Researcher: The target is a UBP-type domain-containing protein from Cyanophyceae: MTCEHLNNLTVENLISKAAYPIFRCEECIKINSRWVHLRICQTCGKMLCCDSSEHQHARRHYEATNHAVVSSAELGEQWLWCFADEQGKNY

The starting nanobody, numbered sequentially along its chain, is: QVQLVESGGGSVQPGESLRLSCQASGRIFSLLSMAWYRQAPGKQRELVARITRYGRTTYGDSAWGRFTISRDNTRNTVYLQMTSLNVEDTAVYYCNGRRFYWEGGRGSEEYWGRGTQVTVSS

Computed backbone of the complex, before any changes:
């Protein structure tokens, strides 16, 4: 049993947090809100707040776009999460 | 808290069908990822089928092509339709529900039913 969304991602084709000069939730700043942790959409590169955040912008982004996979933008974390299949993968 | 109650188990002959139901108490059913597991005597518990809160399904190897998982959020119920049953499907079938508090799977709560017996014998 496998998640094809995760299987198609390799270390070489991931959108890396190292490419970002600023760590903030792109949607929270529009509404002057706060976030707890950050995620990066592996389809479009938006940086959005996690499920523990008040607005859950990463999940809302998945619900609106079907971009299924996020990575953690947090320091020291190297994992992916697929919202569609509710599966994770470390790298 | 969530309580899960399975029903629909019983004894059938090879080739027959059964439909299992699992009803959840409480108000958070629509937030749960639901699954069916089974355990035959002397074997490890194995995944039969999963359905996410958004309705996406995945199947274990033993169930693929013969079993269908579905959910009805208005009835707080998950179903397992089993067809073409054989003796190797004899097991206790357990309903499982999981709520993810945040992504990455590290924060979740898991709920188990008490199981329902399915026996396939001629």
């Amino acid at each position: 049993m496998t998640c094809e969304h995760l299987n198609n991602l390799t270390v070489e084709n991931l959108i890396s947090k190292a490419a970002y000069p600023i760590f903030r939730c792109e949607e929270c700043i529009k509404i002057n809100s706060r976030w707890v942790h950050l995620r990066i959409c592996q389809t479009c590169g938006k940086m959005l707040c996690c499920d523990s955040s008040e607005h859950q912008h990463a999940r809302r982004h998945y619900e609106a776009t079907n971009h299924a996979v996020v990575s953690s933008a947090e320091l020291g974390e190297q994992w992916l999460w697929c919202f569609a299949d509710e599966q994770g993968k470390n790298y | 808290q969530v309580q899960l109650v399975e029903s629909g188990g019983g004894s059938v002959q090879p080739g027959e069908s059964l439909r299992l139901s699992c009803q959840a108490s409480g108000r958070i059913f629509s937030l749960l990822s639901m699954a069916w597991y089974r355990q035959a005597p002397g074997k490890q518990r194995e995944l039969v089928a999963r359905i996410t809160r958004y309705g996406r399904t995945t199947y274990g190897d033993s169930a693929w092509g013969r079993f269908t998982i579905s959910r009805d959020n208005t009835r707080n119920t998950v179903y397992l339709q089993m067809t073409s049953l054989n003796v190797e499907d004899t097991a206790v079938y357990y309903c499982n529900g999981r709520r993810f508090y945040w992504e990455g799977g590290r924060g979740s709560e898991e709920y188990w039913g008490r199981g329902t017996q399915v026996t396939v014998s001629s």

Modeller: All structures and outcomes here are computed rather than measured, so every effect on binding is a prediction.

Researcher: The first change is Trp102Asp, in the binder's CDR3 loop. The tryptophan only grazes target Asp51 and Ser52. What happens?

Modeller: The modelled interface improves greatly, and this becomes the working design. Asp102 forms a salt bridge with target Arg39, hydrogen-bonds to target His37 and Ser52, and rests against target Cys50. Binder Arg53 also settles against target Arg59. A small carboxylate probably suits this polar patch much better than a bulky ring.

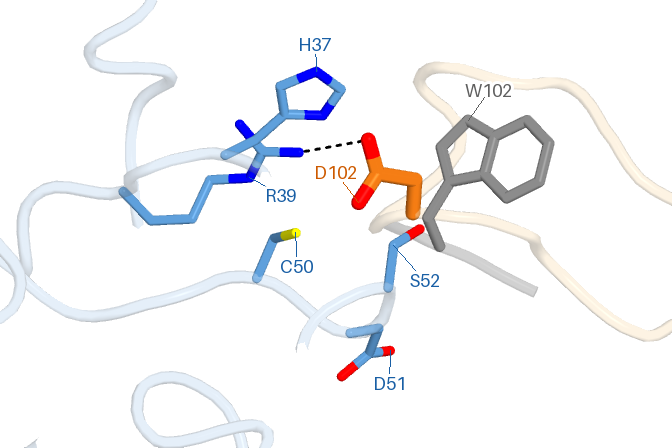
Trp102Asp is shown with the old side chain gray, the new one orange, and target His37, Arg39, Cys50, Asp51 and Ser52 blue. Here and below, any dashes link polar atoms that lie close in one sampled model; the description keeps to bonds found in a majority of the models.

Researcher: What about Arg53Glu in CDR2? The arginine lies against target Arg59, putting two positive charges together.

Modeller: The calculation strongly disfavors it, so Arg53 stays. The binder has no reliable placement, which leaves no new contacts to read. The arginine's packing may matter more than the apparent repulsion.

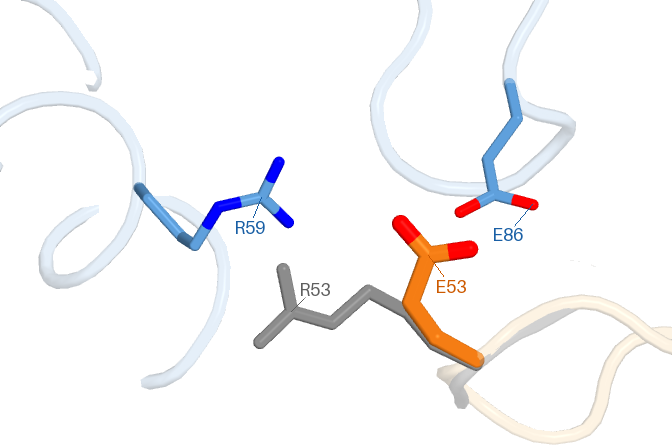
Arg53Glu is overlaid on the earlier pose beside target Arg59 and Glu86.

Researcher: Phe100Ala/Asp102Trp removes a CDR3 ring that rests on target Trp81 and Glu86, and replaces the aspartate paired with target Arg39. How does it fare?

Modeller: It is far inferior by the score and is dropped. No dependable complex emerges. Losing either the ring's packing or the aspartate's polar bonds could be responsible, and this design cannot separate them.

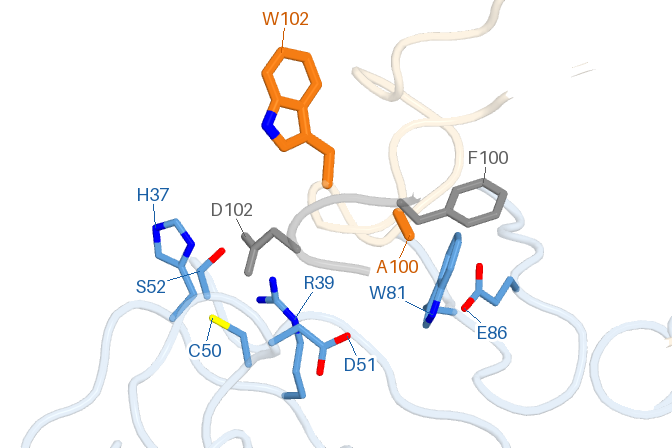
Phe100Ala/Asp102Trp appears with target residues including His37, Arg39, Trp81 and Glu86.

Researcher: In CDR2, Arg56 touches target Ala84 and forms a salt bridge with target Asp85. What does Arg56Leu do?

Modeller: The predicted effect is strongly negative, and the working design stands. The binding position becomes uncertain, plausibly because leucine offers no positive charge to target Asp85.

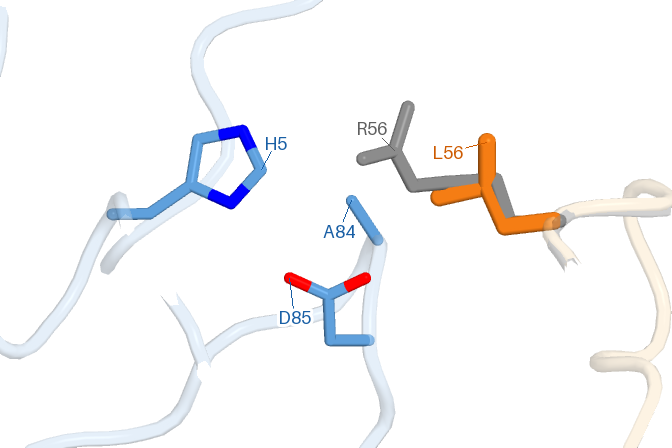
Arg56Leu is laid onto the earlier pose near target His5, Ala84 and Asp85.

Researcher: And Thr52Lys/Arg53Asp? In CDR2, Thr52 sits against target Asp85 and Glu86, and Arg53 against target Arg59.

Modeller: The modelled interface deteriorates sharply, so neither is kept. The model cannot settle on a pose. Lysine may be too long for the threonine's space despite the acids nearby, and the aspartate may share the problem of Arg53Glu.

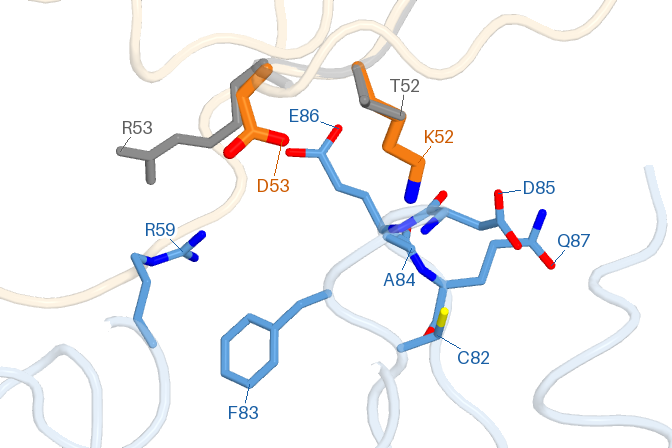
Thr52Lys/Arg53Asp is overlaid on the earlier pose near target Arg59, Asp85 and Glu86.

Researcher: Framework residue Thr58 leans on target Met1. What comes of Thr58Asn?

Modeller: The predicted effect is neutral, and threonine stays. Asn58 only brushes target Met1, while the backbone of binder Arg53 gains a hydrogen bond to target Glu86. These shifts may offset each other, or both may matter little.

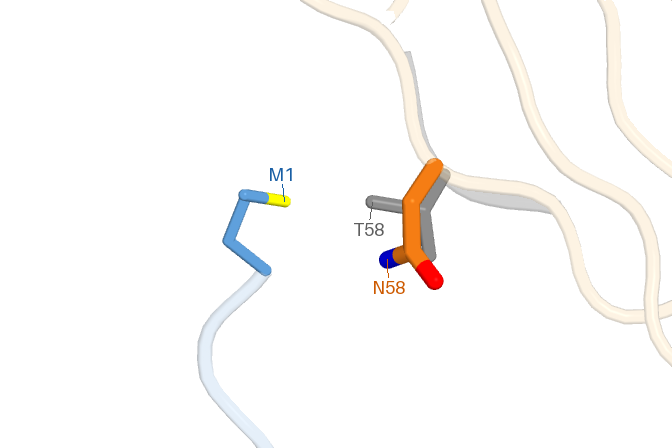
Thr58Asn is shown beside target Met1.

Researcher: Next is Arg106Leu in CDR3. The arginine pairs with target Glu77 in the starting model, but in the working design it merely skims target Ser52.

Modeller: This design is favored by the calculation and becomes the working design, carrying Asp102 and Leu106. The leucine also just skims target Ser52, so the contacts do not explain the gain.

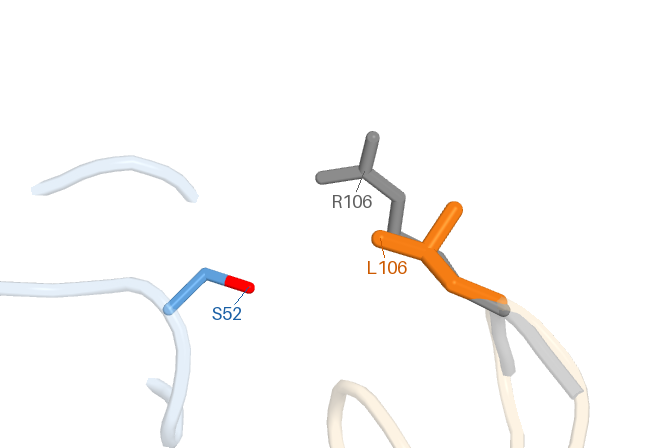
Arg106Leu is shown near target Ser52.

Researcher: Consider Thr58Asn/Glu103Asp. Thr58 now has no stable contact. Glu103, in CDR3, forms a salt bridge with target Arg39, hydrogen-bonds to the backbone of target Asp51 despite their like charges, and fits against target Cys50, Asp51, Trp79, Trp81 and Phe83.

Modeller: By the score it is far inferior, and both changes are discarded. Asn58 touches target Met1. Asp103 keeps the salt bridge and the nearby like charge, but loses the hydrogen bond and its contacts with target Cys50 and Trp79. Binder Asp102 also loses a backbone hydrogen bond to target Arg39. The shorter acid is the likelier cause, though it is not isolated here.

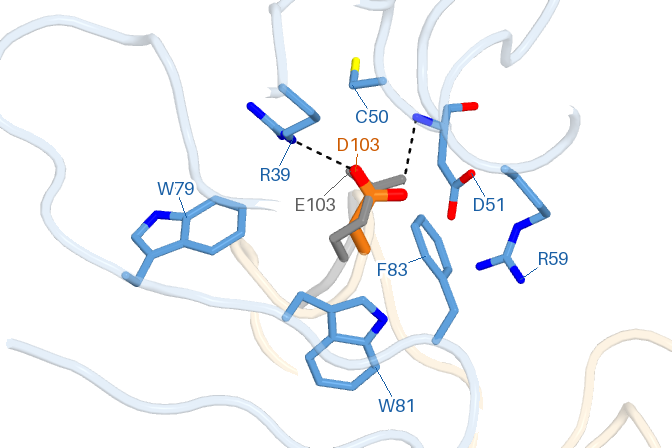
Glu103Asp appears among target Arg39, Cys50, Asp51, Trp79, Trp81 and Phe83.

Researcher: Phe100Lys puts a positive charge where the ring meets target Trp81 and Glu86. What is the result?

Modeller: It is heavily disfavored by the calculation, so Phe100 remains. No trustworthy pose is found. A flexible, charged chain probably cannot replace the ring's fit against the target tryptophan, even with an acid close by.

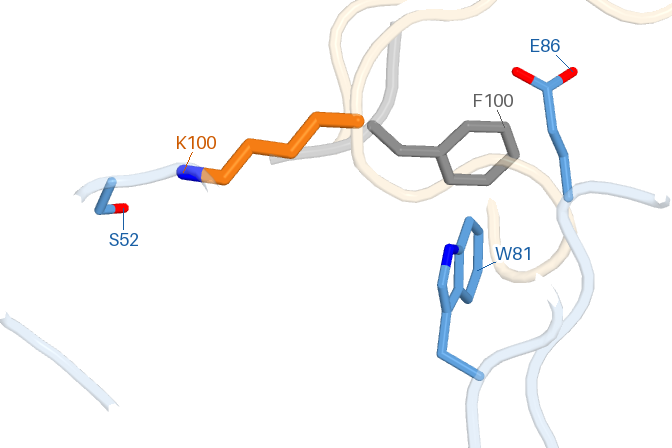
Phe100Lys is laid onto the earlier pose with target Ser52, Trp81 and Glu86.

Researcher: What does Thr58Asn do alone in this working design, where the threonine has no regular partner?

Modeller: The modelled interface is essentially unchanged, and Thr58 is retained. Asparagine finds no lasting contact either, suggesting that this position contributes little.

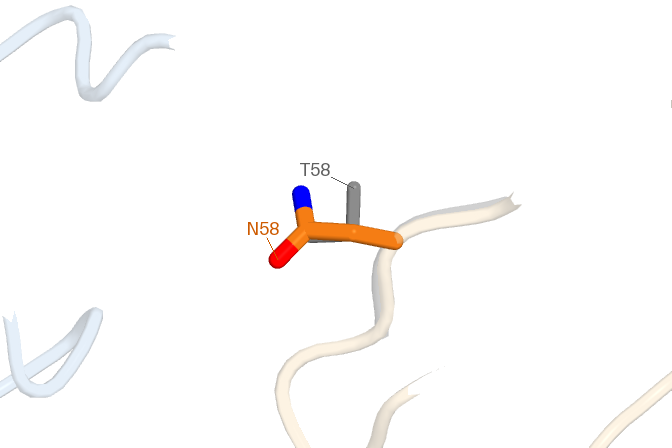
Thr58Asn is shown with no target residue close enough to draw.

Researcher: Thr58Asn/Gly105Pro pairs that change with one at a CDR3 glycine that lightly touches target Trp79. How does that go?

Modeller: The predicted effect is large and negative, and neither carries forward. Asn58 still has no steady partner, while Pro105 presses against target Trp79. Binder Asp102 gains a hydrogen bond to the backbone of target Asp51, but loses one to target His37 and its own backbone bond to target Arg39. Proline's rigidity may bend the loop away from its preferred shape.

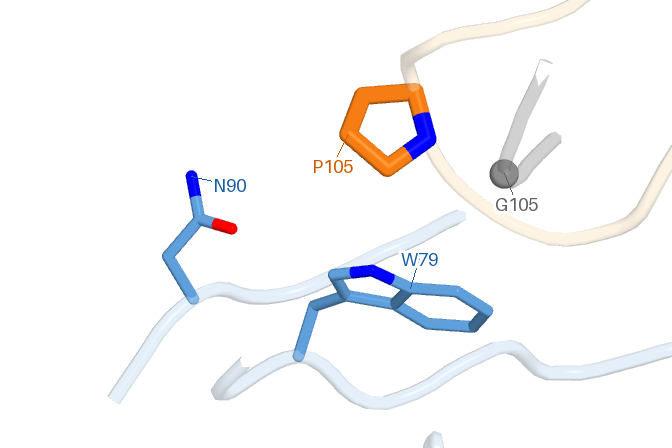
Gly105Pro appears near target Trp79 and Asn90, with the old binder laid onto the new pose.

Researcher: What about Asp102Lys/Gly104Pro in CDR3? Asp102 engages target His37, Arg39, Cys50 and Ser52, whereas Gly104 hardly reaches target Trp81.

Modeller: The modelled interface deteriorates severely, and the pair is set aside. The binder cannot be placed with confidence. Lysine would face the positive charge of target Arg39, and proline could distort the loop, so either may contribute.

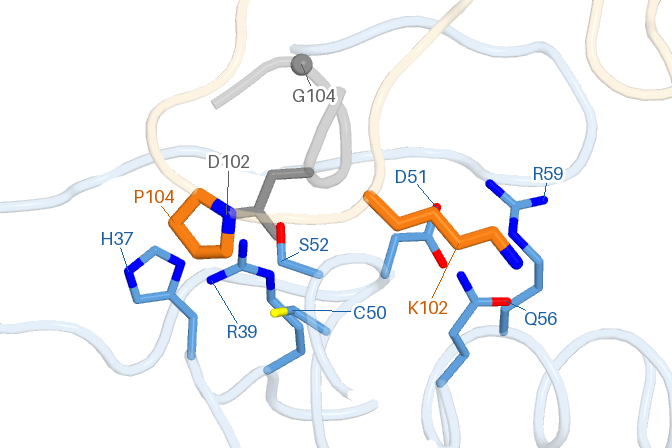
Asp102Lys/Gly104Pro is overlaid on the earlier pose near target His37, Arg39, Cys50 and Ser52.

Researcher: Arg56Phe puts a ring in place of the arginine that contacts target Ala84 and Asp85. What follows?

Modeller: The design is much inferior by the score and is not kept. Phe56 still touches target Ala84, but the salt bridge is gone. Binder Arg53 loses its packing against target Arg59, and binder Asp102 loses backbone-mediated bonds with target Arg39 and Ser52. Together with Arg56Leu, this suggests that hydrophobic contact cannot substitute for the charge.

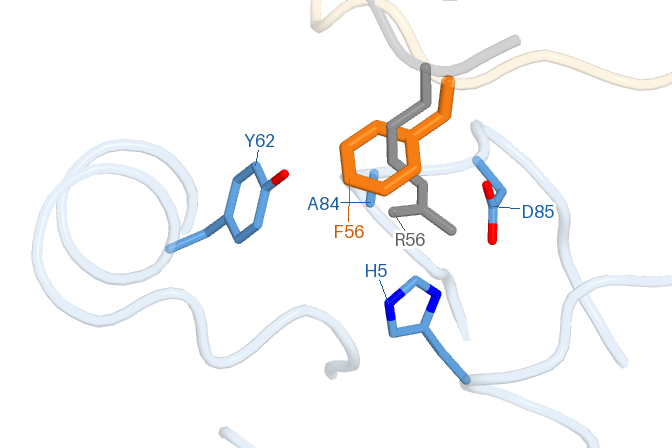
Arg56Phe is shown with target His5, Tyr62, Ala84 and Asp85.

Researcher: Thr52Tyr/Phe100Tyr enlarges the threonine beside target Asp85 and Glu86, and adds a hydroxyl to the ring on target Trp81 and Glu86. How is it rated?

Modeller: The calculation disfavors it by a wide margin, leaving the working design as it is. There is no credible pose to inspect. Tyr52 might crowd the interface, or the Tyr100 hydroxyl might be buried without a partner.

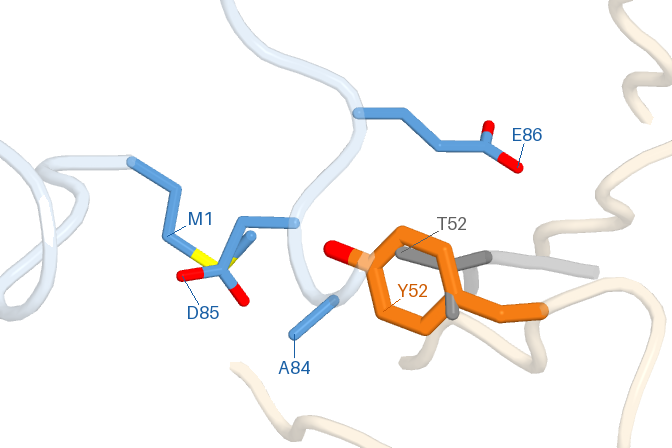
Thr52Tyr appears with target Met1, Ala84, Asp85 and Glu86.

Researcher: Arg53Ala removes both the like charge and the packing beside target Arg59, without adding an acid. What does that give?

Modeller: A strongly negative predicted effect, so the arginine stays. The binder's placement is again unresolved. Since alanine and glutamate both fare poorly, the arginine itself seems useful, perhaps through its long reach or its charge near the target's acidic residues.

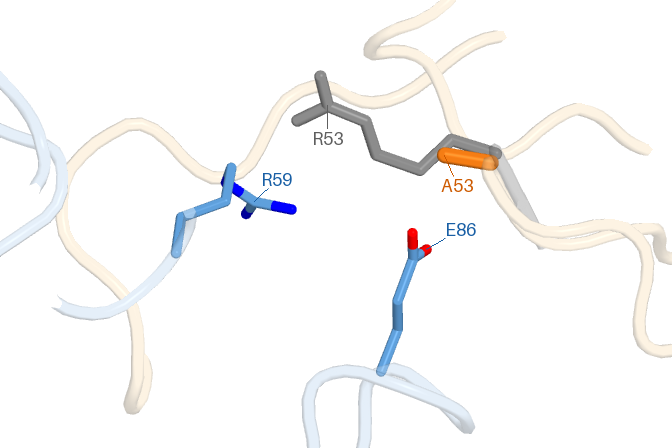
Arg53Ala is shown beside target Arg59 and Glu86.

Researcher: And Phe100Ala on its own, taking the ring away from target Trp81 and Glu86?

Modeller: The modelled interface deteriorates greatly, and phenylalanine is kept. No convincing arrangement appears even with binder Asp102 present. Removing the ring is therefore harmful by itself in the model, probably because it leaves a gap against target Trp81.

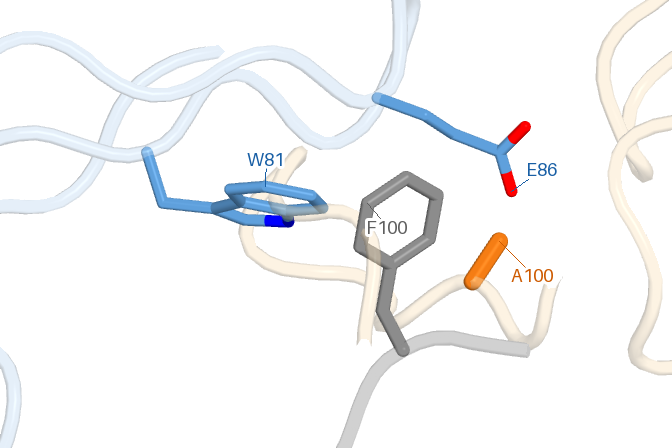
Phe100Ala is laid onto the earlier pose beside target Trp81 and Glu86.

Researcher: In CDR2, Arg56Lys/Thr57Ala alters the arginine on target Ala84 and Asp85, plus a neighbour with no consistent target contact. What happens?

Modeller: This is superior by the score, and both changes join the working design. Lys56 keeps the salt bridge to target Asp85 but no longer packs against target Ala84, and Ala57 has no steady contact. Binder Phe100 loses its contact with target Glu86. The retained charge probably makes lysine acceptable, but the contacts do not explain the gain, and neither change can be credited alone.

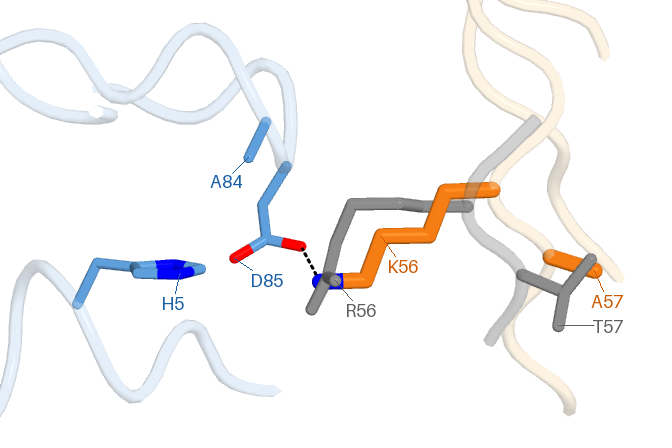
Arg56Lys/Thr57Ala appears with target His5, Ala84 and Asp85.

Researcher: Glu103Asp alone shortens the acid that reaches target Arg39, Cys50, Asp51, Trp79, Trp81 and Phe83. How does it compare?

Modeller: It is strongly disfavored by the calculation, and Glu103 stays. The salt bridge survives, but the hydrogen bond to the target Asp51 backbone and the packing with target Cys50 and Trp79 disappear again. Binder Asp102 also loses its bond to the target Ser52 backbone. With charge unchanged, glutamate's extra methylene appears to supply necessary reach.

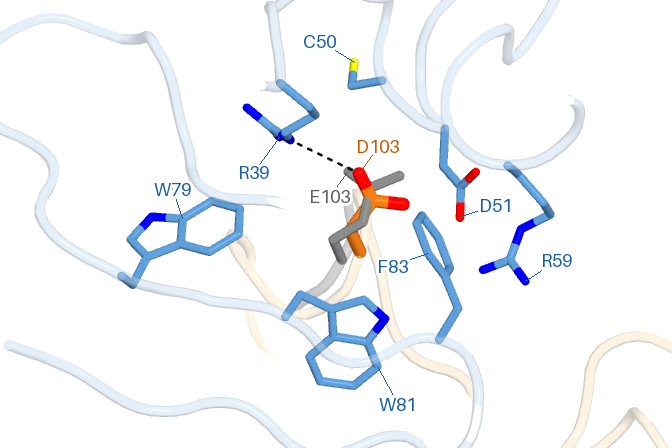
Glu103Asp is shown with target Arg39, Cys50, Asp51, Trp79, Trp81 and Phe83.

Researcher: In CDR1, Ser33 hydrogen-bonds to target Glu86. What does Ser33Val do?

Modeller: Its predicted effect is very negative, so serine remains. Valine touches target Glu86 but cannot make that hydrogen bond. Binder Arg50 gains a bond to the same glutamate's backbone, and binder Arg53 packs against it. Those gains apparently cannot make up for a nonpolar group replacing the carboxylate's hydroxyl partner.

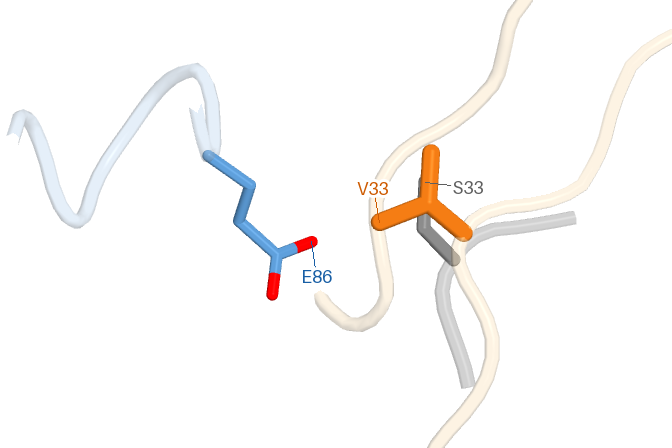
Ser33Val is shown beside target Glu86.

Researcher: Which design is best overall?

Modeller: The one carrying Arg56Lys/Thr57Ala/Trp102Asp/Arg106Leu. It is far superior to the start by the score, and its interface is confidently predicted. Its sequence is: QVQLVESGGGSVQPGESLRLSCQASGRIFSLLSMAWYRQAPGKQRELVARITRYGKATYGDSAWGRFTISRDNTRNTVYLQMTSLNVEDTAVYYCNGRRFYDEGGLGSEEYWGRGTQVTVSS

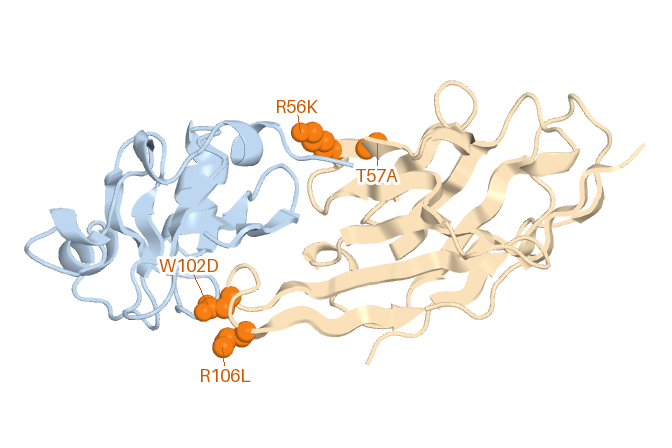
The final complex has the target pale blue, the binder pale orange, and the side chains that differ from the start as orange spheres.

Researcher: What does this target want from a binder?

Modeller: The predictions favor two CDR3 acids around target Arg39: an aspartate at 102 that also bonds to target His37 and Ser52, and a glutamate at 103 long enough to reach the target's Asp51 backbone and Trp79. They also favor phenylalanine at 100 against target Trp81.

Along target Asp85 and Glu86, they favor a positive side chain at binder position 56 and a small hydrogen-bond donor at 33. Arginine is preferred at 53 despite the neighbouring target Arg59. Binder Arg50 and Thr52 also contact the acidic stretch, and binder Tyr54 meets target Arg59, Tyr62 and Glu63, though none of these three is changed in isolation. Leucine is favored over arginine at 106 for unclear reasons, and 58 accepts threonine or asparagine.

The calculations argue against shortening Glu103, replacing Phe100 or Arg53, or putting hydrophobic residues at 33 and 56. Bulk at binder position 52 and proline at 104 or 105 also look risky, although that evidence comes only from paired changes.